# Replacements in a minibinder against a plant autophagy-related protein

The target is an autophagy-related protein from flowering plants (Mesangiospermae), possibly a single domain of it.

Target sequence: MMAKTSSFKLEHPLEKRQSEADRIREKYPDRIPVIVEKAERSDIPDIDKKKYLVPADLTVGQFVYVVRKRIKLSAEKAIFIFVKNTLPPTAALMSAIYEENKDEDGFLYMTYSGENTFGLH

Starting minibinder, 64 residues: QAEKEKLMAKIEEEIMDELFAQFLKEMEARKKELEDPDYMDLPGMGPVFAEWERRVEEARKALQ

This is the structural model for those sequences.
Amino acid sequence: MMAKTSSFKLEHPLEKRQSEADRIREKYPDRIPVIVEKAERSDIPDIDKKKYLVPADLTVGQFVYVVRKRIKLSAEKAIFIFVKNTLPPTAALMSAIYEENKDEDGFLYMTYSGENTFGLH
Amino acid sequence: QAEKEKLMAKIEEEIMDELFAQFLKEMEARKKELEDPDYMDLPGMGPVFAEWERRVEEARKALQ
Repeated sequence: MMAKTSSFKLEHPLEKRQSEADRIREKYPDRIPVIVEKAERSDIPDIDKKKYLVPADLTVGQFVYVVRKRIKLSAEKAIFIFVKNTLPPTAALMSAIYEENKDEDGFLYMTYSGENTFGLH
Repeated sequence: QAEKEKLMAKIEEEIMDELFAQFLKEMEARKKELEDPDYMDLPGMGPVFAEWERRVEEARKALQ
């Protein structure tokens, strides 16, 4: 079983997460609320900020670049960012990913890892 | 020709790194104005990528 439960979801009840996402979407309607977390058992560095307001016109690839720079990953190391355990297309807009994959609480959850697999080798 | 492709990839990355440093500075400045301090508000990347494309095209022409 390689599924990971979000620590943000463990720390905050659904009602509070939903209320926060609703407030954020109403207050910043041109932004996408994204939670970024490290995959369990990955040796990649932790990110210093989990919560992002992402403009709708940012692509997945551009957002991956932002995350890469936030964790200060060395140039030769790979990073992979997953939505629901699947690699989203880098050319897709974050707004499209959000509409297709937003959680019931209203946040988009993304997990980063240094590996393209979930340990099934 | 494979050598040119490797050189261009390196130039493309170096240009983006320079422009991204400015993006990070803007990101930090916007944090002060945001009422929700737990969030990182990302600016639009449109101007960064437009300038990147311009500089990449100039480099490509210089290598021809």

The site centres on a target strand that includes K51, Y52 and L53. On one side lie target E20, I24, Y28 and F107, bordered by the basic R23, K27 and R31. On the other is a target helix bearing F63, Y65, V66 and K69. In the starting design, a binder loop runs along the strand, with the backbone of its M40 and L42 hydrogen-bonded to the target's backbone.

All structures and effects on binding are computed with a model rather than measured. Each trial is made on, and compared with, the best design so far, called the parent sequence. Replacements always refer to binder positions.

## Trial 1: F20Y

The F20Y variant's predicted grip on the target is tighter than before. In the binder's first helix, the new tyrosine still lies against target Y65 and K69 but leaves V66, which binder M40 now reaches. Binder P37 and D38 also gain backbone hydrogen bonds to target K49. A ring with a polar tip may suit this partly charged surface. F20Y is carried forward.

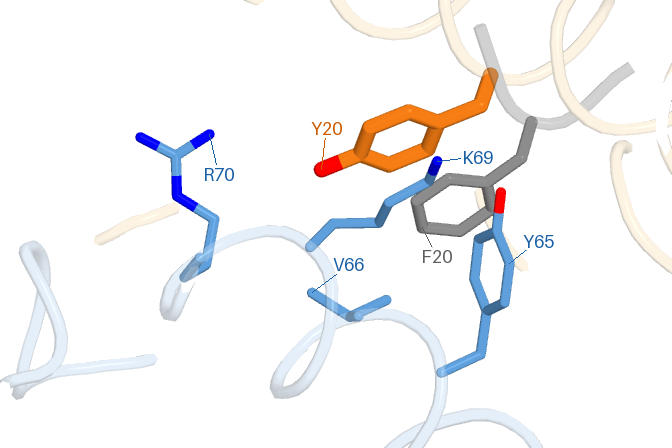
F20Y beside target Y65, V66, K69 and R70, with the old side chain in gray, the new one in orange and target residues in blue. These views use one predicted model apiece and draw its polar contacts as dashes; the description keeps to bonds found in a majority of the models.

## Trial 2: D36N/Y39W

Modelled engagement of the target by the D36N/Y39W variant wanes sharply. In the parent loop, D36 forms salt bridges with target R23 and K27, while Y39 sits among target I24, K51, Y52, L53 and F107. The replacements remove a charge and enlarge a ring, but the variant cannot be placed reliably, so contacts cannot show which is responsible. The pair is dropped.

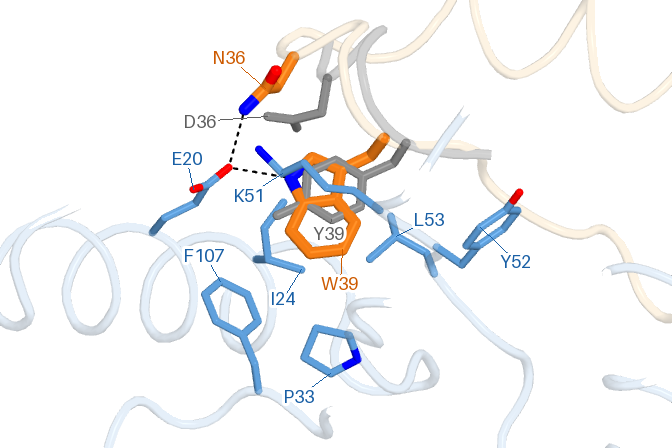
D36N/Y39W with target E20, I24, P33, K51, L53 and F107.

## Trial 3: Y39W/P43V

With Y39W/P43V, the binder is predicted to outperform the parent sequence. Binder W39 retains the tyrosine's neighbours and its hydrogen bond to target E20, and adds close contact with target E20 and P33, suggesting a better-filled pocket. Further along the loop, V43 touches target R31 as proline does, but loses target P55. Neither replacement is tested alone, and both are carried forward.

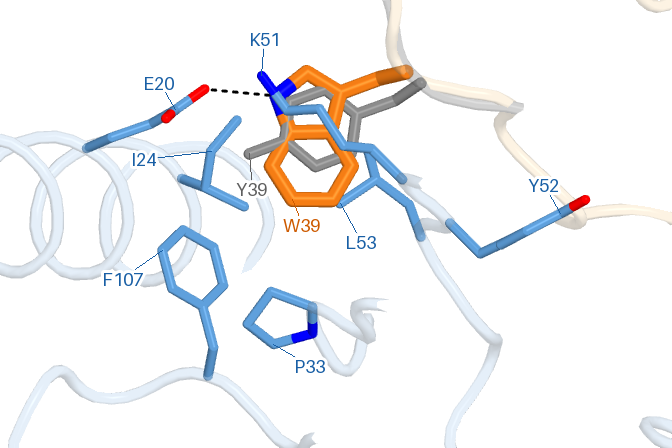
Y39W among target E20, I24, P33, K51, L53 and F107.

## Trial 4: M16I/D36A

The M16I/D36A variant's computed grip is much tighter than before. Binder I16, in the first helix, rests on target Y65 like the methionine it replaces. In the parent loop, D36 pairs with target K51 but lies near the like-charged target E20, whereas alanine only grazes target R23, I24, Y28 and L53. Hydrogen bonds appear between binder D17 and target Y65, and through the backbone between binder E35 and target R23. Relief of repulsion may contribute, although this trial does not separate the replacements. Both are kept.

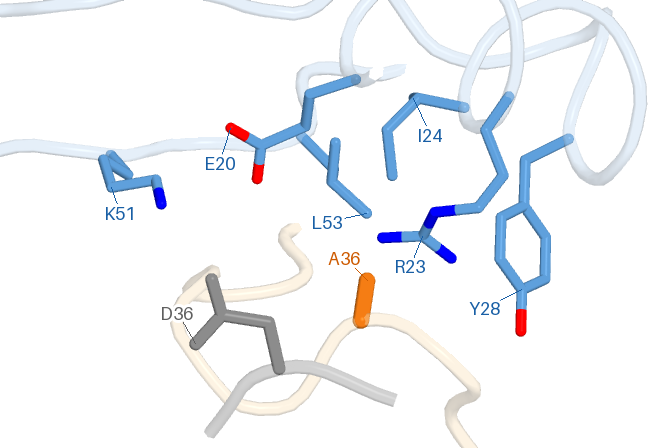
D36A near target E20, R23, I24, Y28, K51 and L53.

## Trial 5: I16K/D41M

Predicted engagement by the I16K/D41M variant falls steeply. Lysine brings a charge to the binder's nonpolar contact with target Y65, and methionine cannot form the salt bridge that loop residue D41 makes with target R31. Either could be costly, but no dependable bound structure emerges to distinguish them. The parent sequence stays.

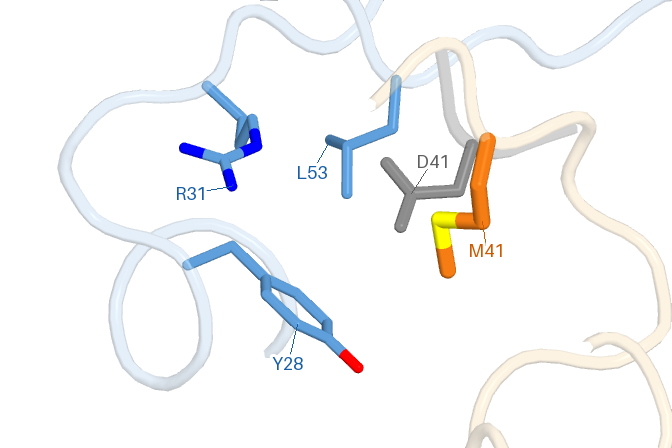
D41M beside target Y28, R31 and L53.

## Trial 6: D17W/D41Y

The binder carrying D17W/D41Y is expected to underperform the parent sequence by a wide margin. Bulky rings replace the acidic groups that link binder D17 to target Y65 and K69, and binder D41 to target R31. Lost charge pairing is a plausible cause, though the variant's placement is too uncertain to reveal new contacts. Neither replacement is kept.

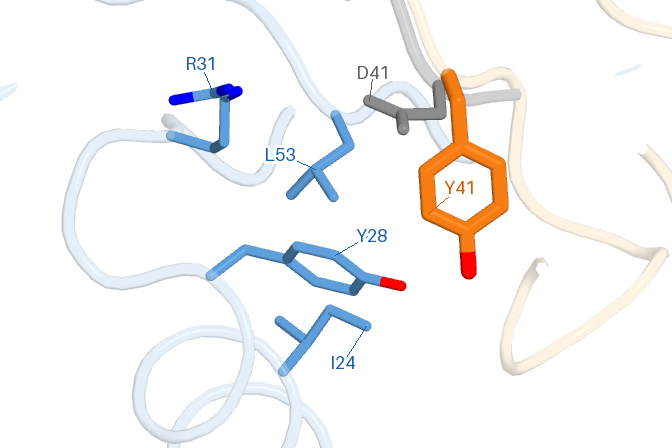
D41Y with target I24, Y28, R31 and L53.

## Trial 7: D17W/W39I

The D17W/W39I variant's modelled hold is far looser than before. Binder W17 finds no lasting partner in place of target Y65 and K69. Binder I39 still meets target K51, Y52 and L53, but lacks tryptophan's reach to target E20, P33, I35 and F107. Binder E35 also loses its backbone hydrogen bonds. Losses at both replaced positions may contribute, and the pair is discarded.

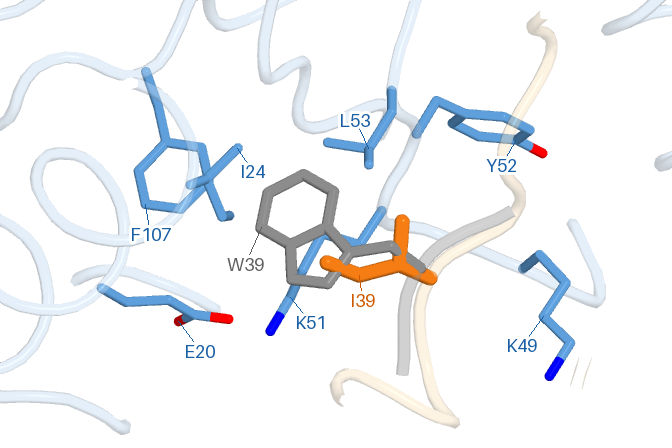
W39I among target E20, I24, K51, Y52, L53 and F107.

## Trial 8: W39L

Computed engagement by the W39L variant wanes. Leucine touches target I24, K51, Y52 and L53 but, like isoleucine, misses target E20, P33, I35 and F107. Backbone hydrogen bonds at binder E35 and D38 disappear too. Hydrophobicity alone seems insufficient in this pocket, where a broad ring may also help position the neighbouring loop. W39 is retained.

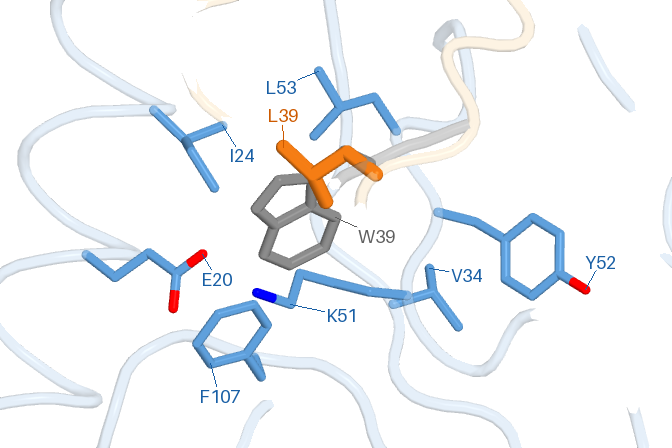
W39L among target E20, I24, V34, K51, L53 and F107.

## Trial 9: R30Y/M40L

With R30Y/M40L, the binder is predicted to fall far short of the parent sequence. Replacing R30 in the first helix removes a positive charge near target R31, and the tyrosine makes no persistent contact. Binder L40 preserves methionine's contacts with target K49, Y52 and R70, as well as the backbone bonds to target K51 and L53. The contacts do not explain the loss, and the pair is dropped.

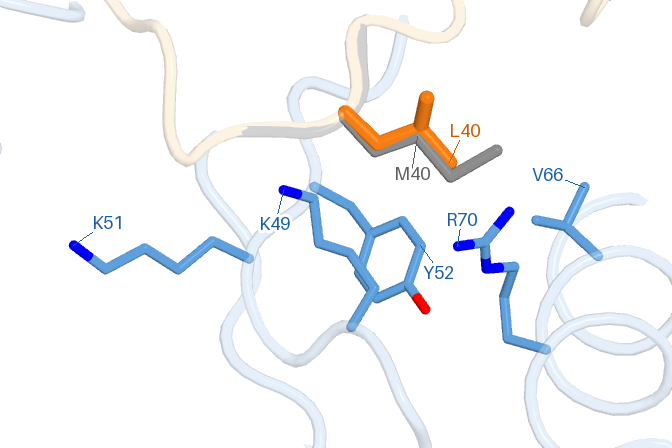
M40L beside target K49, K51, Y52, V66 and R70.

## Trial 10: Y20M/D41K

The Y20M/D41K variant's expected grip is much looser than before. Methionine removes the binder ring lying against target Y65 and K69, while lysine reverses the charge facing target R31. Repulsion is a reasonable suspicion, but there is no trustworthy model of the complex and the replacements are not separated. The parent sequence is unchanged.

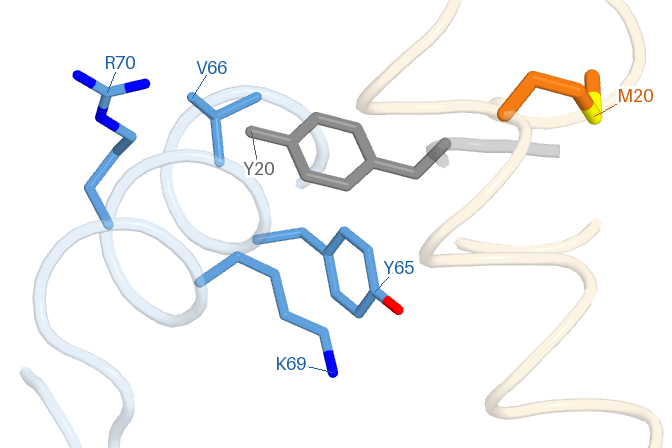
Y20M beside target Y65, V66, K69 and R70.

## Trial 11: A36D

Modelled engagement by the A36D variant weakens. Where alanine makes only glancing contact, the restored aspartate forms salt bridges with target R23 and K27 and a hydrogen bond to target Y28. Its binder neighbour E35, however, loses backbone hydrogen bonds to target R23 and Y28 and its close fit against K27. Aspartate may therefore disturb the loop more than its own contacts repay. This reversal supports a share for D36A in the gain of trial 4, and A36 stays.

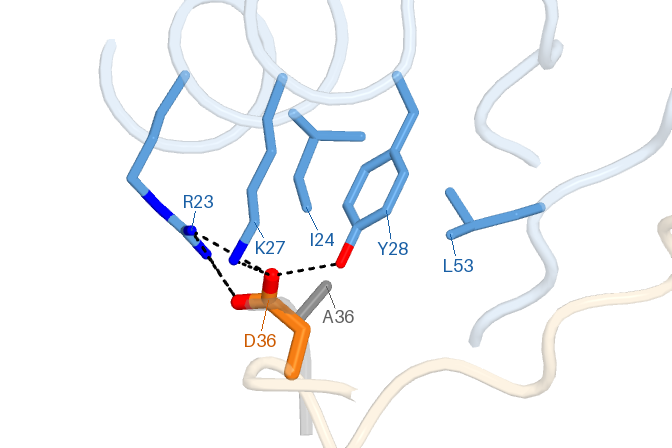
A36D near target R23, I24, K27, Y28 and L53.

## Trial 12: W39F

The W39F binder is predicted to perform like the parent sequence. Phenylalanine gives up the hydrogen bond to target E20 and contact with target P33 and I35, and picks up target I24. Unlike leucine and isoleucine, it still lies against target E20 and F107. An aromatic ring spanning the pocket thus appears to matter more than the hydrogen bond. With no clear gain, W39 remains.

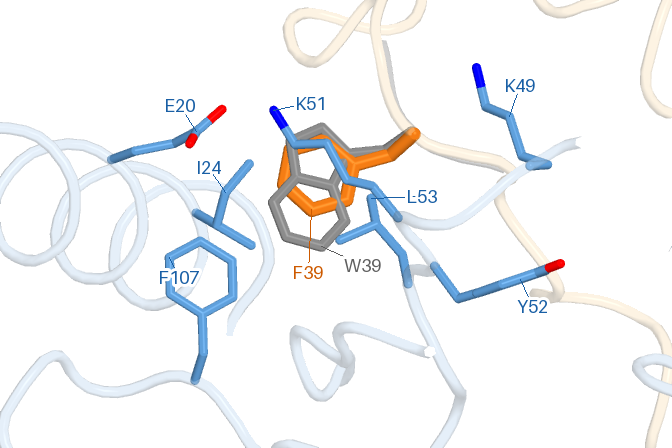
W39F among target E20, I24, K51, Y52, L53 and F107.

## Trial 13: E35Y/D41Y

The E35Y/D41Y variant's computed hold is looser than before. Binder Y35 settles against target I24, K27 and Y28, and binder Y41 against target Y28 and L53. The loop gives up its salt bridges to target K27 and R31, along with backbone hydrogen bonds at binder positions 35 and 38. The added ring contacts apparently do not compensate, and neither replacement is kept.

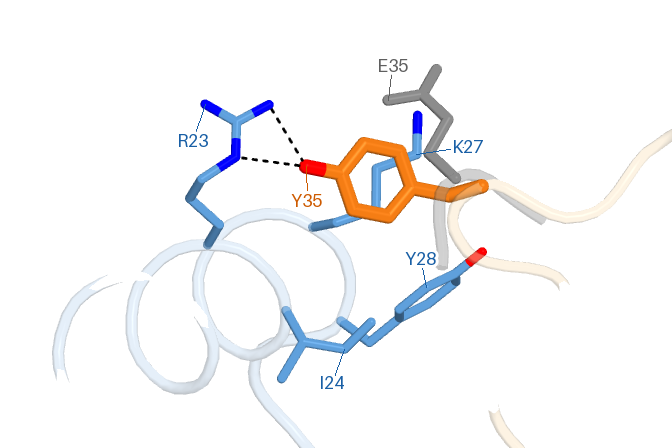
E35Y with target R23, I24, K27 and Y28.

## Trial 14: R30M/L42M

Predicted engagement by the R30M/L42M variant drops sharply. In the loop, M42 keeps leucine's contacts with target Y52, F63 and V66 and its backbone bond to L53, and adds target V54. Binder M30 sheds the like charge near target R31 but has no stable partner. These contacts do not account for the decline. As in trial 9, a large loss accompanies removal of binder R30, but a second replacement confounds the reading. The pair is dropped.

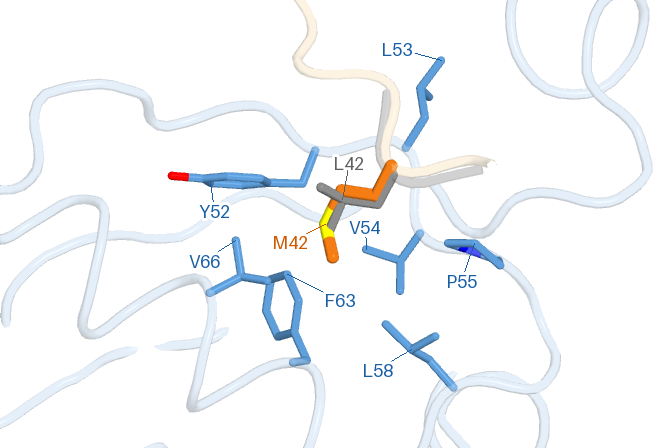
L42M among target Y52, L53, V54, F63 and V66.

## Trial 15: I16L/E33Y

With I16L/E33Y, the binder is expected to perform about as well as the parent sequence. Both positions lie in the first helix. Leucine covers target Y65 as isoleucine does, and binder residue 33 only brushes target Y28 as either glutamate or tyrosine. The similar contacts fit the similar outcome, and the parent sequence is retained.

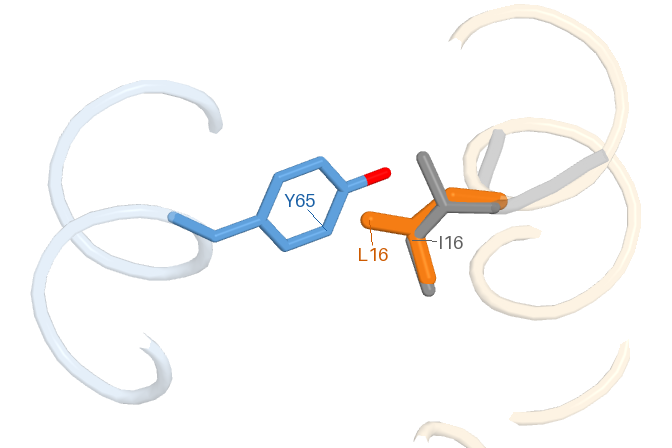
I16L beside target Y65.

## Trial 16: E35Y

The E35Y variant's predicted grip is looser than before. Tyrosine lies against target R23, K27 and Y28, hydrogen-bonds to R23 and keeps the backbone bond to Y28. The salt bridge to target K27 and the backbone bond to target R23 are lost, as in trial 13, suggesting that this basic rim suits an acid better than a ring. E35 stays.

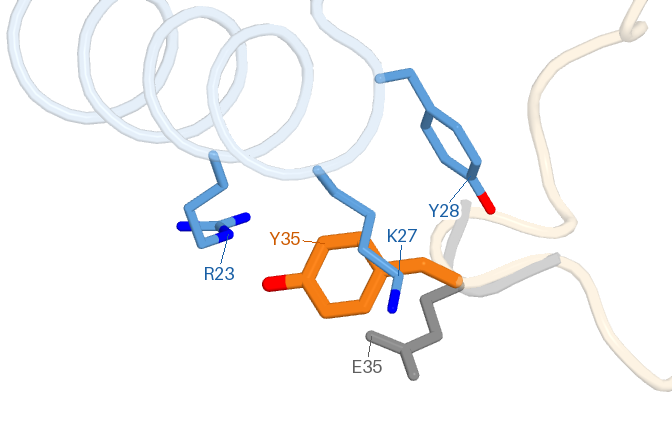
E35Y beside target R23, K27 and Y28.

## The M16I/F20Y/D36A/Y39W/P43V design

The best design overall comes from trial 4. It is predicted to bind far better than the starting design, and its interface is modelled with confidence.

Final sequence: QAEKEKLMAKIEEEIIDELYAQFLKEMEARKKELEAPDWMDLVGMGPVFAEWERRVEEARKALQ

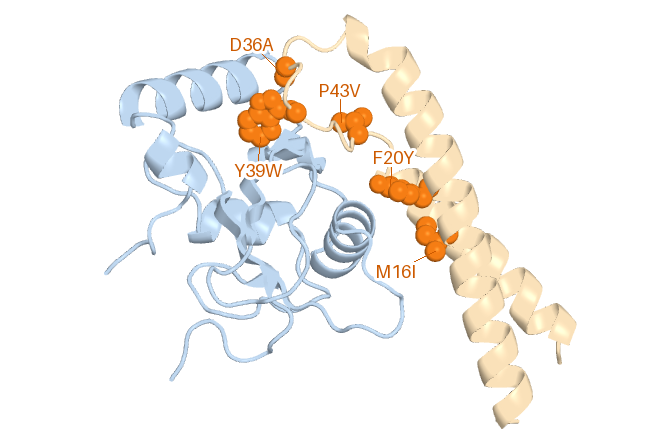
The whole final complex, with the target in pale blue, the binder in pale orange and side chains that differ from the start as orange spheres.

## What the predictions favor

The predictions favor a binder loop that pairs its backbone with target K51 and L53 and sets an aromatic ring at position 39 into the pocket lined by target E20 and F107. Tryptophan and phenylalanine serve comparably, while leucine does less well. Binder M40 and L42 provide nonpolar contact around target Y52. In the binder's first helix, isoleucine or leucine at 16 and tyrosine at 20 suit the surface around target Y65.

Around this core, the favored design pairs binder D17, E35, D38 and D41 with target K69, K27, K51 and R31, respectively. Of these acids, only E35 is tested alone. A salt bridge is not always a gain, since binder position 36 fares better with a small, neutral alanine than with aspartate.

The predictions argue against an aliphatic side chain at binder position 39, tyrosine at 35 and aspartate at 36. They also suggest caution in replacing binder D17, R30, M40, D41 or L42, although those losses all come from paired replacements and cannot be assigned to a single position.